User: One arginine on a strand of my target, a DUF3617 family protein from Sphingomonas, meets acidic and aromatic side chains from a nanobody. What surrounds it?

Target: MRWLAAALLLAGCGERVTQPAGDTPGARLEAAAVAEGLVADPTRATLVGSWARDTDRLCVVGAEGGEQRIGALVDYGEGQSCSAAGTVRRAGERLRVAFARDCRFDARFDGERITFPAELPEGCETLCSGRASLAALGAERLSTAASEAATLRGRDGRLLCGGTG

Starting nanobody: ELQLVESGGGLVQAGGSLTVSCAASGSTLSKYAVGWSRQAPGKERELVAEIDRKGDIFYADTVKGRFTISRDNAKNTLYLQMNSLKPEDTAMYYCAADDGSFLTLDEADYWGQGTQVTVSG

In silico complex, binder last:
Amino acid sequence: MRWLAAALLLAGCGERVTQPAGDTPGARLEAAAVAEGLVADPTRATLVGSWARDTDRLCVVGAEGGEQRIGALVDYGEGQSCSAAGTVRRAGERLRVAFARDCRFDARFDGERITFPAELPEGCETLCSGRASLAALGAERLSTAASEAATLRGRDGRLLCGGTG
Amino acid sequence: ELQLVESGGGLVQAGGSLTVSCAASGSTLSKYAVGWSRQAPGKERELVAEIDRKGDIFYADTVKGRFTISRDNAKNTLYLQMNSLKPEDTAMYYCAADDGSFLTLDEADYWGQGTQVTVSG
Repeated sequence: MRWLAAALLLAGCGERVTQPAGDTPGARLEAAAVAEGLVADPTRATLVGSWARDTDRLCVVGAEGGEQRIGALVDYGEGQSCSAAGTVRRAGERLRVAFARDCRFDARFDGERITFPAELPEGCETLCSGRASLAALGAERLSTAASEAATLRGRDGRLLCGGTG
Repeated sequence: ELQLVESGGGLVQAGGSLTVSCAASGSTLSKYAVGWSRQAPGKERELVAEIDRKGDIFYADTVKGRFTISRDNAKNTLYLQMNSLKPEDTAMYYCAADDGSFLTLDEADYWGQGTQVTVSG
């Protein structure tokens, strides 16, 4: 009597139930660290603060969840600069930035860096002098302090995030 | 000149559904970025849903997955279908339109008078 062990290939169900974040042990640890303030939650990271890369600057002030104020400074020297003040509205990783009626665009925000698109509406050129441009502006967080963000001045000395009602 | 008139607001229980409408006249809604804002007593105005001038749809995080914006060009009417309503959704709801690429609360050219939505429970 030779028993042939039929190897039952357990075909695992090929369909995985897609689960919301937070169901794995690693996701639970990360959520607990975020809840205790040990790491930034990328979906809830604040826009408020000062942002910079090289000589480029951004400021953001105002209450989360609504329309906030944003300012941008690009300075190449020798009268080649951009100075912009306007509004920003956040939807997840997308930022809806409006500096003027004809200068409205979507920027990206990943929790740590703000990035403007490589191509902007032509109306954005009115905010710049010479060869300066707001296109492809990238900036990382310097500070979350609204009081520091509110001090950013444009080329003409006007506050870019100040004077909000 | 574009004119906007909201309707369909009312009282609804938590967990319920409601659709508000915005009838447009004097111009064609499809020429504009259009959307819905809301304002609760003592709170700042919030843009909750938008169809921008390219036809791309945006929702505020507070309503995403629960609210649906749509536009019927034949009827020149904008809709907001609100499902799974919460007491926090209680507000005056305003239709807005602008000829820019997307809406801003500061610069929208056209506003309706608003329709009240009240969510009890």

Reply: That is target R96, in a basic patch with R89, R94, R101 and R104. Numbering runs sequentially along each chain, not by an antibody scheme. All structures and outcomes here are computed predictions, untested by experiment.

User: Each mutation goes into the incumbent, the best binder so far. Binder S101 grazes target R104. Is S to E at position 101 stronger, weaker or unchanged?

Reply: Unchanged, in the prediction. The glutamate finds no lasting partner despite the nearby arginines, and the incumbent stays.

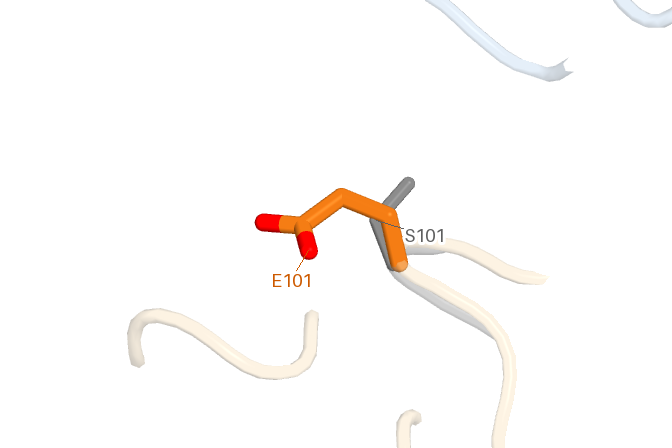
S to E at position 101, old binder overlaid on the new pose, with the old side chain gray, the new orange, and no target residue (blue elsewhere) near enough to draw. Only one of the repeated predictions is pictured each time, with dashes for its possible hydrogen bonds; only those that persist from model to model count as bonds in the text.

User: Binder D106 sits near the like-charged target E67. Does D to G at position 106, with S to D at position 101, make binding less effective?

Reply: No, it is predicted to be about equally effective, so neither is kept. Neither new residue holds a contact. Binder D56 gains a salt bridge to target R94 while binder E107 loses its bridge to target R104, perhaps an even trade.

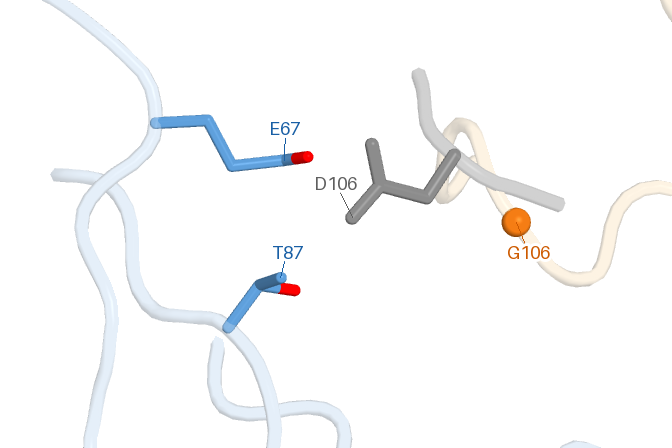
D to G at position 106, with target E67 and T87.

User: Binder F102 lies against target R96, V97, R104 and F105. Is F to Y at position 102, with S to R at position 101, stronger or weaker than the incumbent?

Reply: Weaker, as modelled. The tyrosine hydrogen-bonds to the target backbone at V97 and F105, and the arginine pairs with target D106 but approaches target R96. Burying a hydroxyl or crowding positive charges could be the cost.

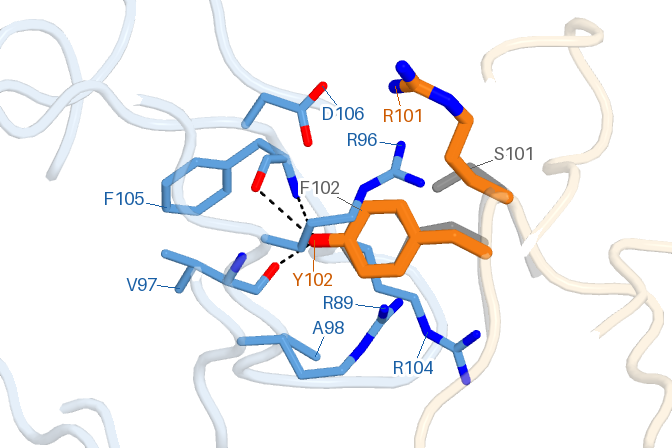
F to Y at position 102 and S to R at position 101, with target R96, V97, F105 and D106.

User: Binder E50 forms salt bridges with target R89 and R96. What's the outcome of E to Q at position 50?

Reply: A large predicted reduction, with no reliable bound arrangement. Glutamine is similar in size but neutral, so the charge probably matters.

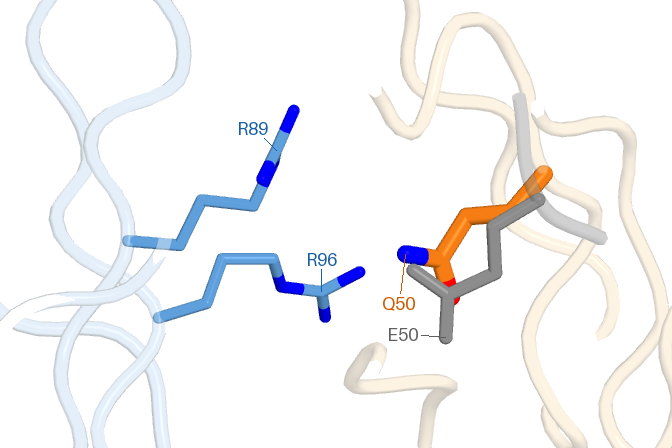
E to Q at position 50, with target R89 and R96.

User: Binder L103 makes a backbone hydrogen bond to target R89. Should we expect improvement from L to I at position 103 plus S to H at position 101?

Reply: No, expect no meaningful change. Isoleucine keeps that bond, which needs no particular side chain, and histidine only brushes target R96 and D106.

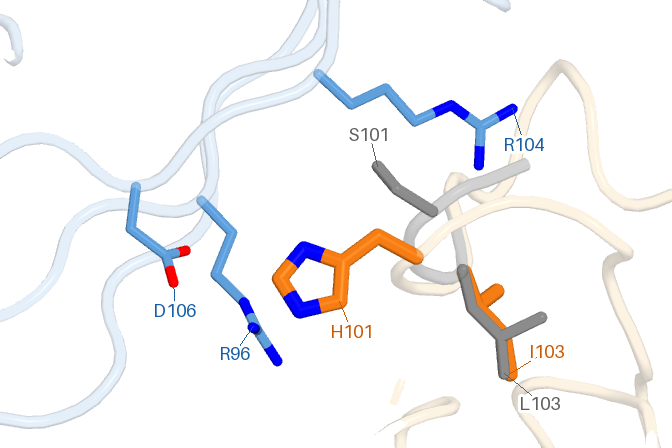
L to I at position 103 and S to H at position 101, with target R96, R104 and D106.

User: Back to the ring lying against target R96 and R104: is F to G at position 102, with S to E at position 101, stronger, weaker or unchanged?

Reply: Far weaker in the prediction, and the binder cannot be placed with confidence. The glutamate alone makes little difference, which points to the missing ring, and perhaps glycine's flexibility.

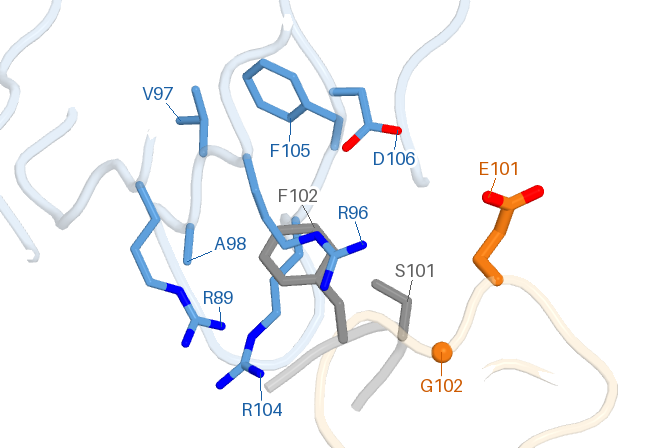
F to G at position 102 and S to E at position 101, with target R96, V97, R104 and F105.

User: Binder D52 pairs with target R96, and binder D98 with target R101 and R104. Do D to E at position 52 and D to Q at position 98 make binding less effective?

Reply: Yes, much less, as computed, with no dependable pose. Lengthening one acid or neutralizing the other could disrupt those salt bridges.

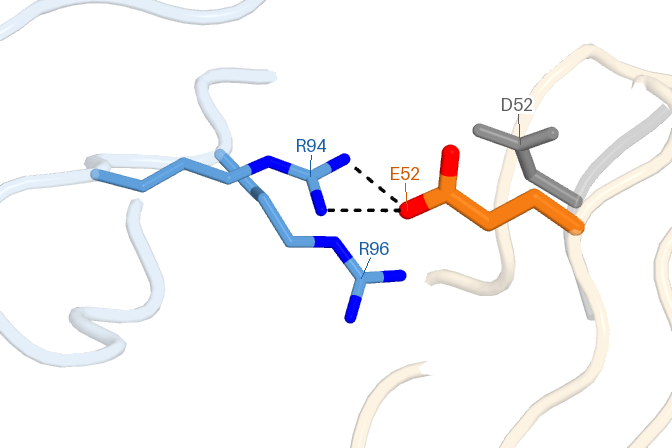
D to E at position 52, with target R94 and R96.

User: Binder F58 rests on target A91 and R96. Is F to E at position 58, with E to W at position 50, stronger or weaker?

Reply: Much weaker, by prediction, and the docking is uncertain. Losing the charge of binder E50 may be enough, so the ring's share is unclear.

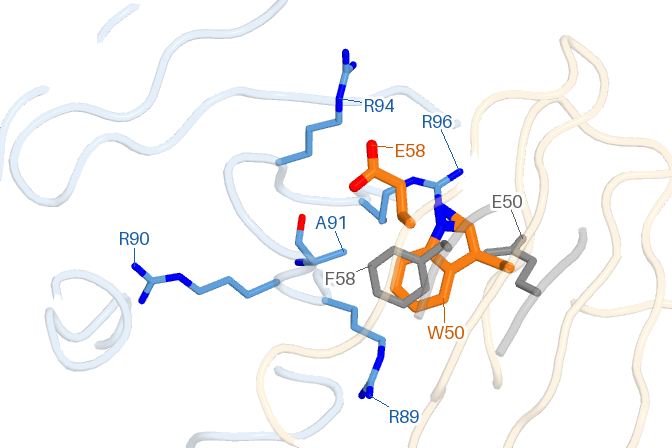
F to E at position 58 and E to W at position 50, with target R89, A91 and R96.

User: What's the outcome of F to D at position 102, replacing the ring between target R96 and R104?

Reply: A steep drop in predicted binding, without a convincing complex. Even among arginines, a small acid apparently cannot replace broad aromatic packing.

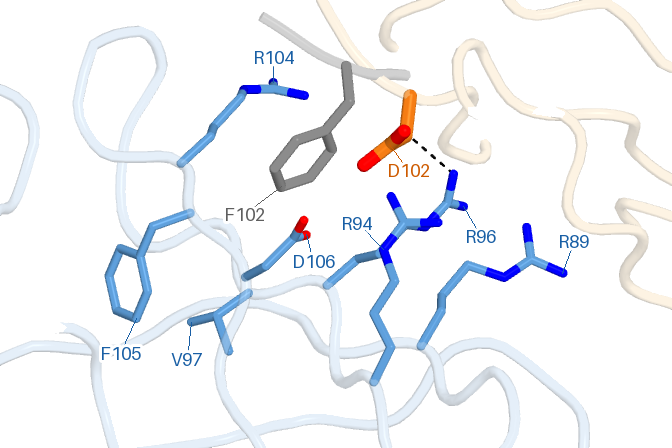
F to D at position 102, with target R96, V97, R104 and F105.

User: Binder L105 leans on target E67 and bonds to it through the backbone. Should L to H at position 105, with F to D at position 102, improve binding?

Reply: No, expect a large decline and no trustworthy pose. The aspartate does that alone, so histidine's effect is hidden.

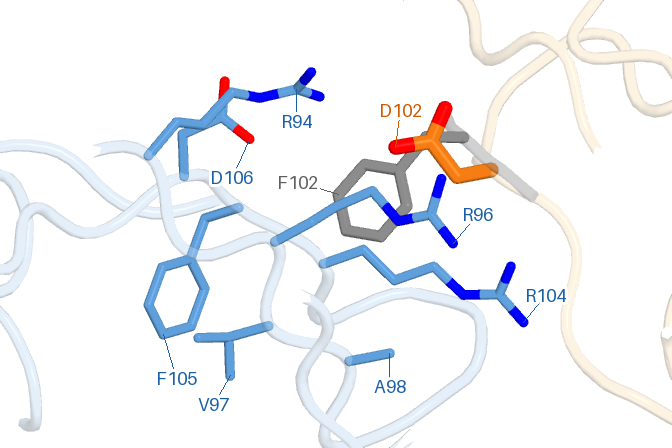
F to D at position 102, with target R96, A98, R104 and F105.

User: How do F to R at position 58 and L to Y at position 105 sort, given the old packing on target A91, R96 and E67: stronger, weaker or unchanged?

Reply: Far weaker, as modelled, with placement unresolved. Target R96 may repel the new arginine, or tyrosine may fit poorly.

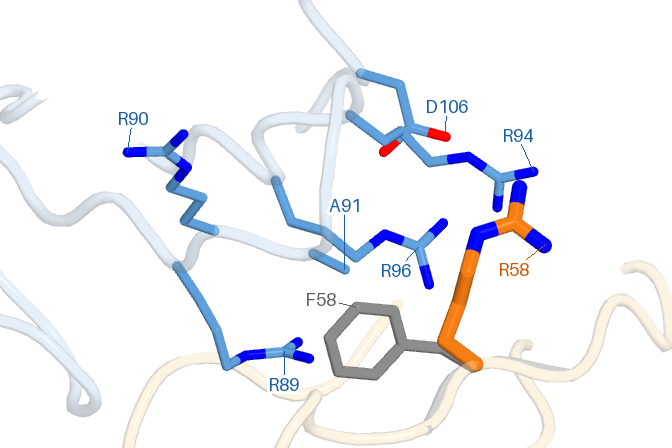
F to R at position 58, overlaid on the earlier pose, with target R89, A91 and R96.

User: Binder E107 pairs with target R104. Does E to Y at position 107, with L to D at position 103, the backbone partner of target R89, make binding less effective?

Reply: Yes, far less in the prediction, which leaves no reliable contacts to explain it. An earlier variant loses that salt bridge without harm, so its loss may not be the whole cause.

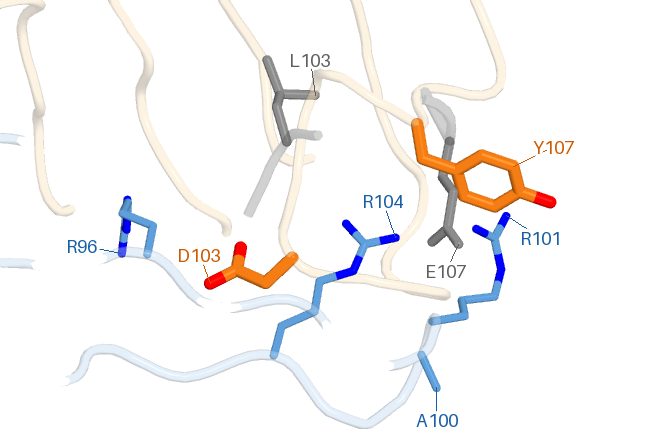
E to Y at position 107 and L to D at position 103, overlaid on the earlier pose, with target R96, R101 and R104.

User: Binder T104 skims target E67, T87, A98 and R104. Is T to P at position 104, with L to A at position 105, stronger or weaker?

Reply: Neither, it is predicted about on par, so the starting design remains the incumbent. Proline packs against target R104 while alanine gives up leucine's hold on target E67, possibly cancelling out.

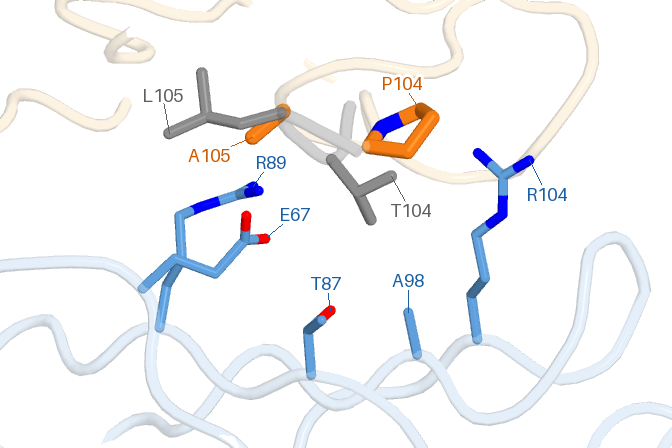
T to P at position 104 and L to A at position 105, with target E67, R89 and R104.

User: Binder I57 has no stable contact, and binder D106 is near target E67. Should I to T at position 57 plus D to Y at position 106 improve binding?

Reply: Yes, improvement is expected, and this becomes the incumbent. Binder T57 makes a backbone hydrogen bond to target R94, tyrosine packs against target E67 and T87, and binder D61 reaches target A91 and G92. Trading repulsion for packing plausibly helps, though neither mutation is isolated.

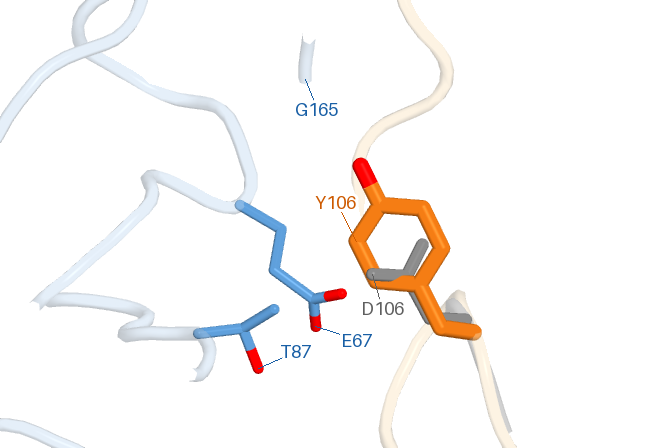
D to Y at position 106, with target E67 and T87.

User: What's the outcome of D to E at position 52 alone, where the aspartate pairs with target R96?

Reply: A large predicted reduction. Glutamate bridges target R94 and R96, but binder T57 and D61 lose their new contacts. The longer side chain may push the binder out of register.

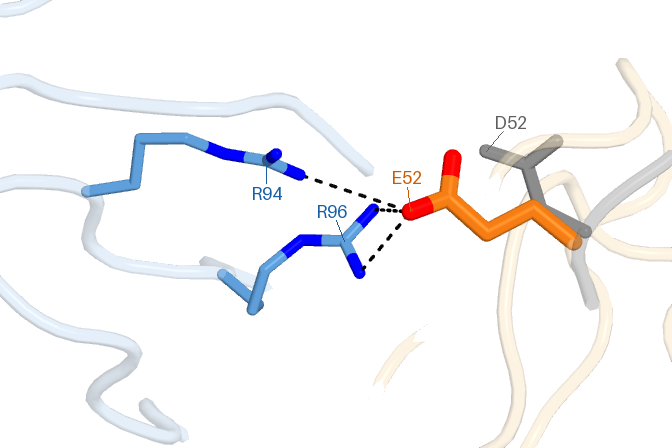
D to E at position 52, with target R94 and R96.

User: Is T to V at position 104, where threonine only skims target R104 and its surroundings, stronger, weaker or unchanged?

Reply: Stronger, as computed, and it is carried forward. Valine packs against target R104 and binder Y106 gains a backbone bond to target E67, although binder T57 loses its bond and D61 its packing. A methyl probably suits the arginine's hydrocarbon stem better than a hydroxyl does.

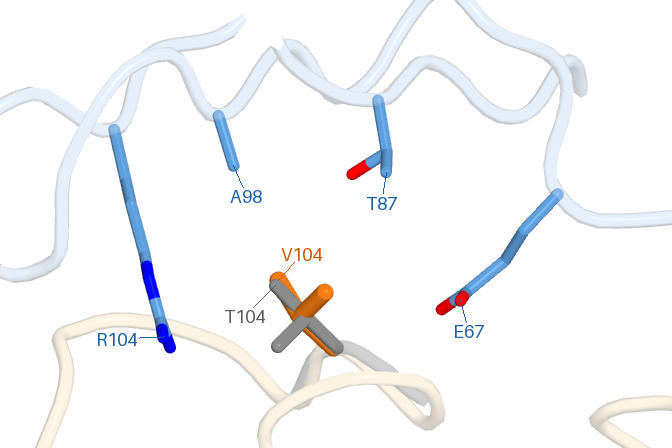
T to V at position 104, with target E67, T87, A98 and R104.

User: Binder S101 still grazes target R104, and binder Y106 has that backbone bond. Do S to R at position 101 and Y to G at position 106 make binding less effective?

Reply: No, more effective by prediction, and both are kept. Binder R101 pairs with target D106 despite nearby target R96, while glycine hardly reaches target E67. Binder D52 packs against target R96, and binder T57 regains its bond. The new salt bridge may help, but it also appears in the weaker Y102 variant, so context seems to matter.

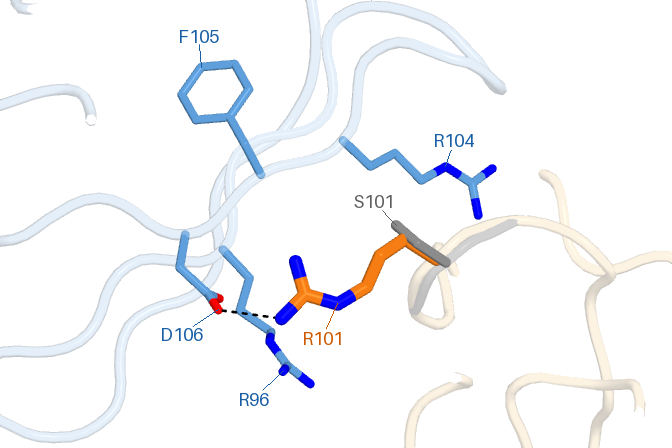
S to R at position 101, with target R96, R104, F105 and D106.

User: Which design is best overall?

Reply: The one carrying T57, R101, V104 and G106, predicted to bind far better than the start, with a confidently modelled interface: ELQLVESGGGLVQAGGSLTVSCAASGSTLSKYAVGWSRQAPGKERELVAEIDRKGDTFYADTVKGRFTISRDNAKNTLYLQMNSLKPEDTAMYYCAADDGRFLVLGEADYWGQGTQVTVSG

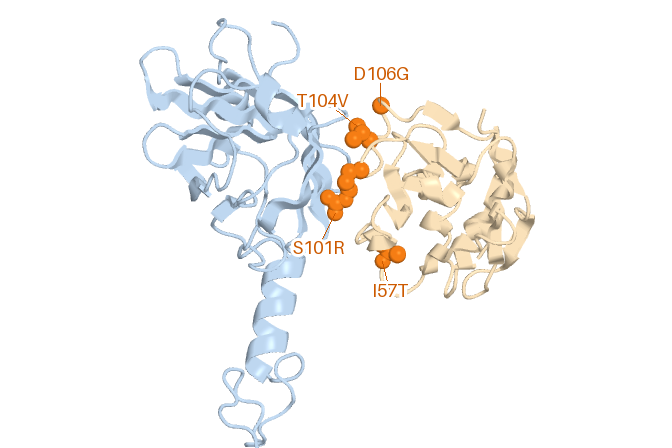
The final complex, target pale blue and binder pale orange, with side chains that differ from the start as orange spheres.

User: What does this target want from a binder?

Reply: The predictions favor acids around an aromatic core. In CDR2, binder E50 pairs with target R89 and R96, and the short D52 with target R96. In CDR3, binder D98, D99, E107 and D109 meet target R101 or R104, though none is varied alone. Binder F102 supplies the central packing, supported by F58 and a small nonpolar residue at 104.

Binder positions 101 and 106 are more tolerant, and T57, R101 and G106 are favored only as parts of paired changes. The predictions argue against neutralizing E50, lengthening D52, or replacing F102 with glycine or aspartate. Even on this basic surface, an acid appears to help only where its position and reach fit.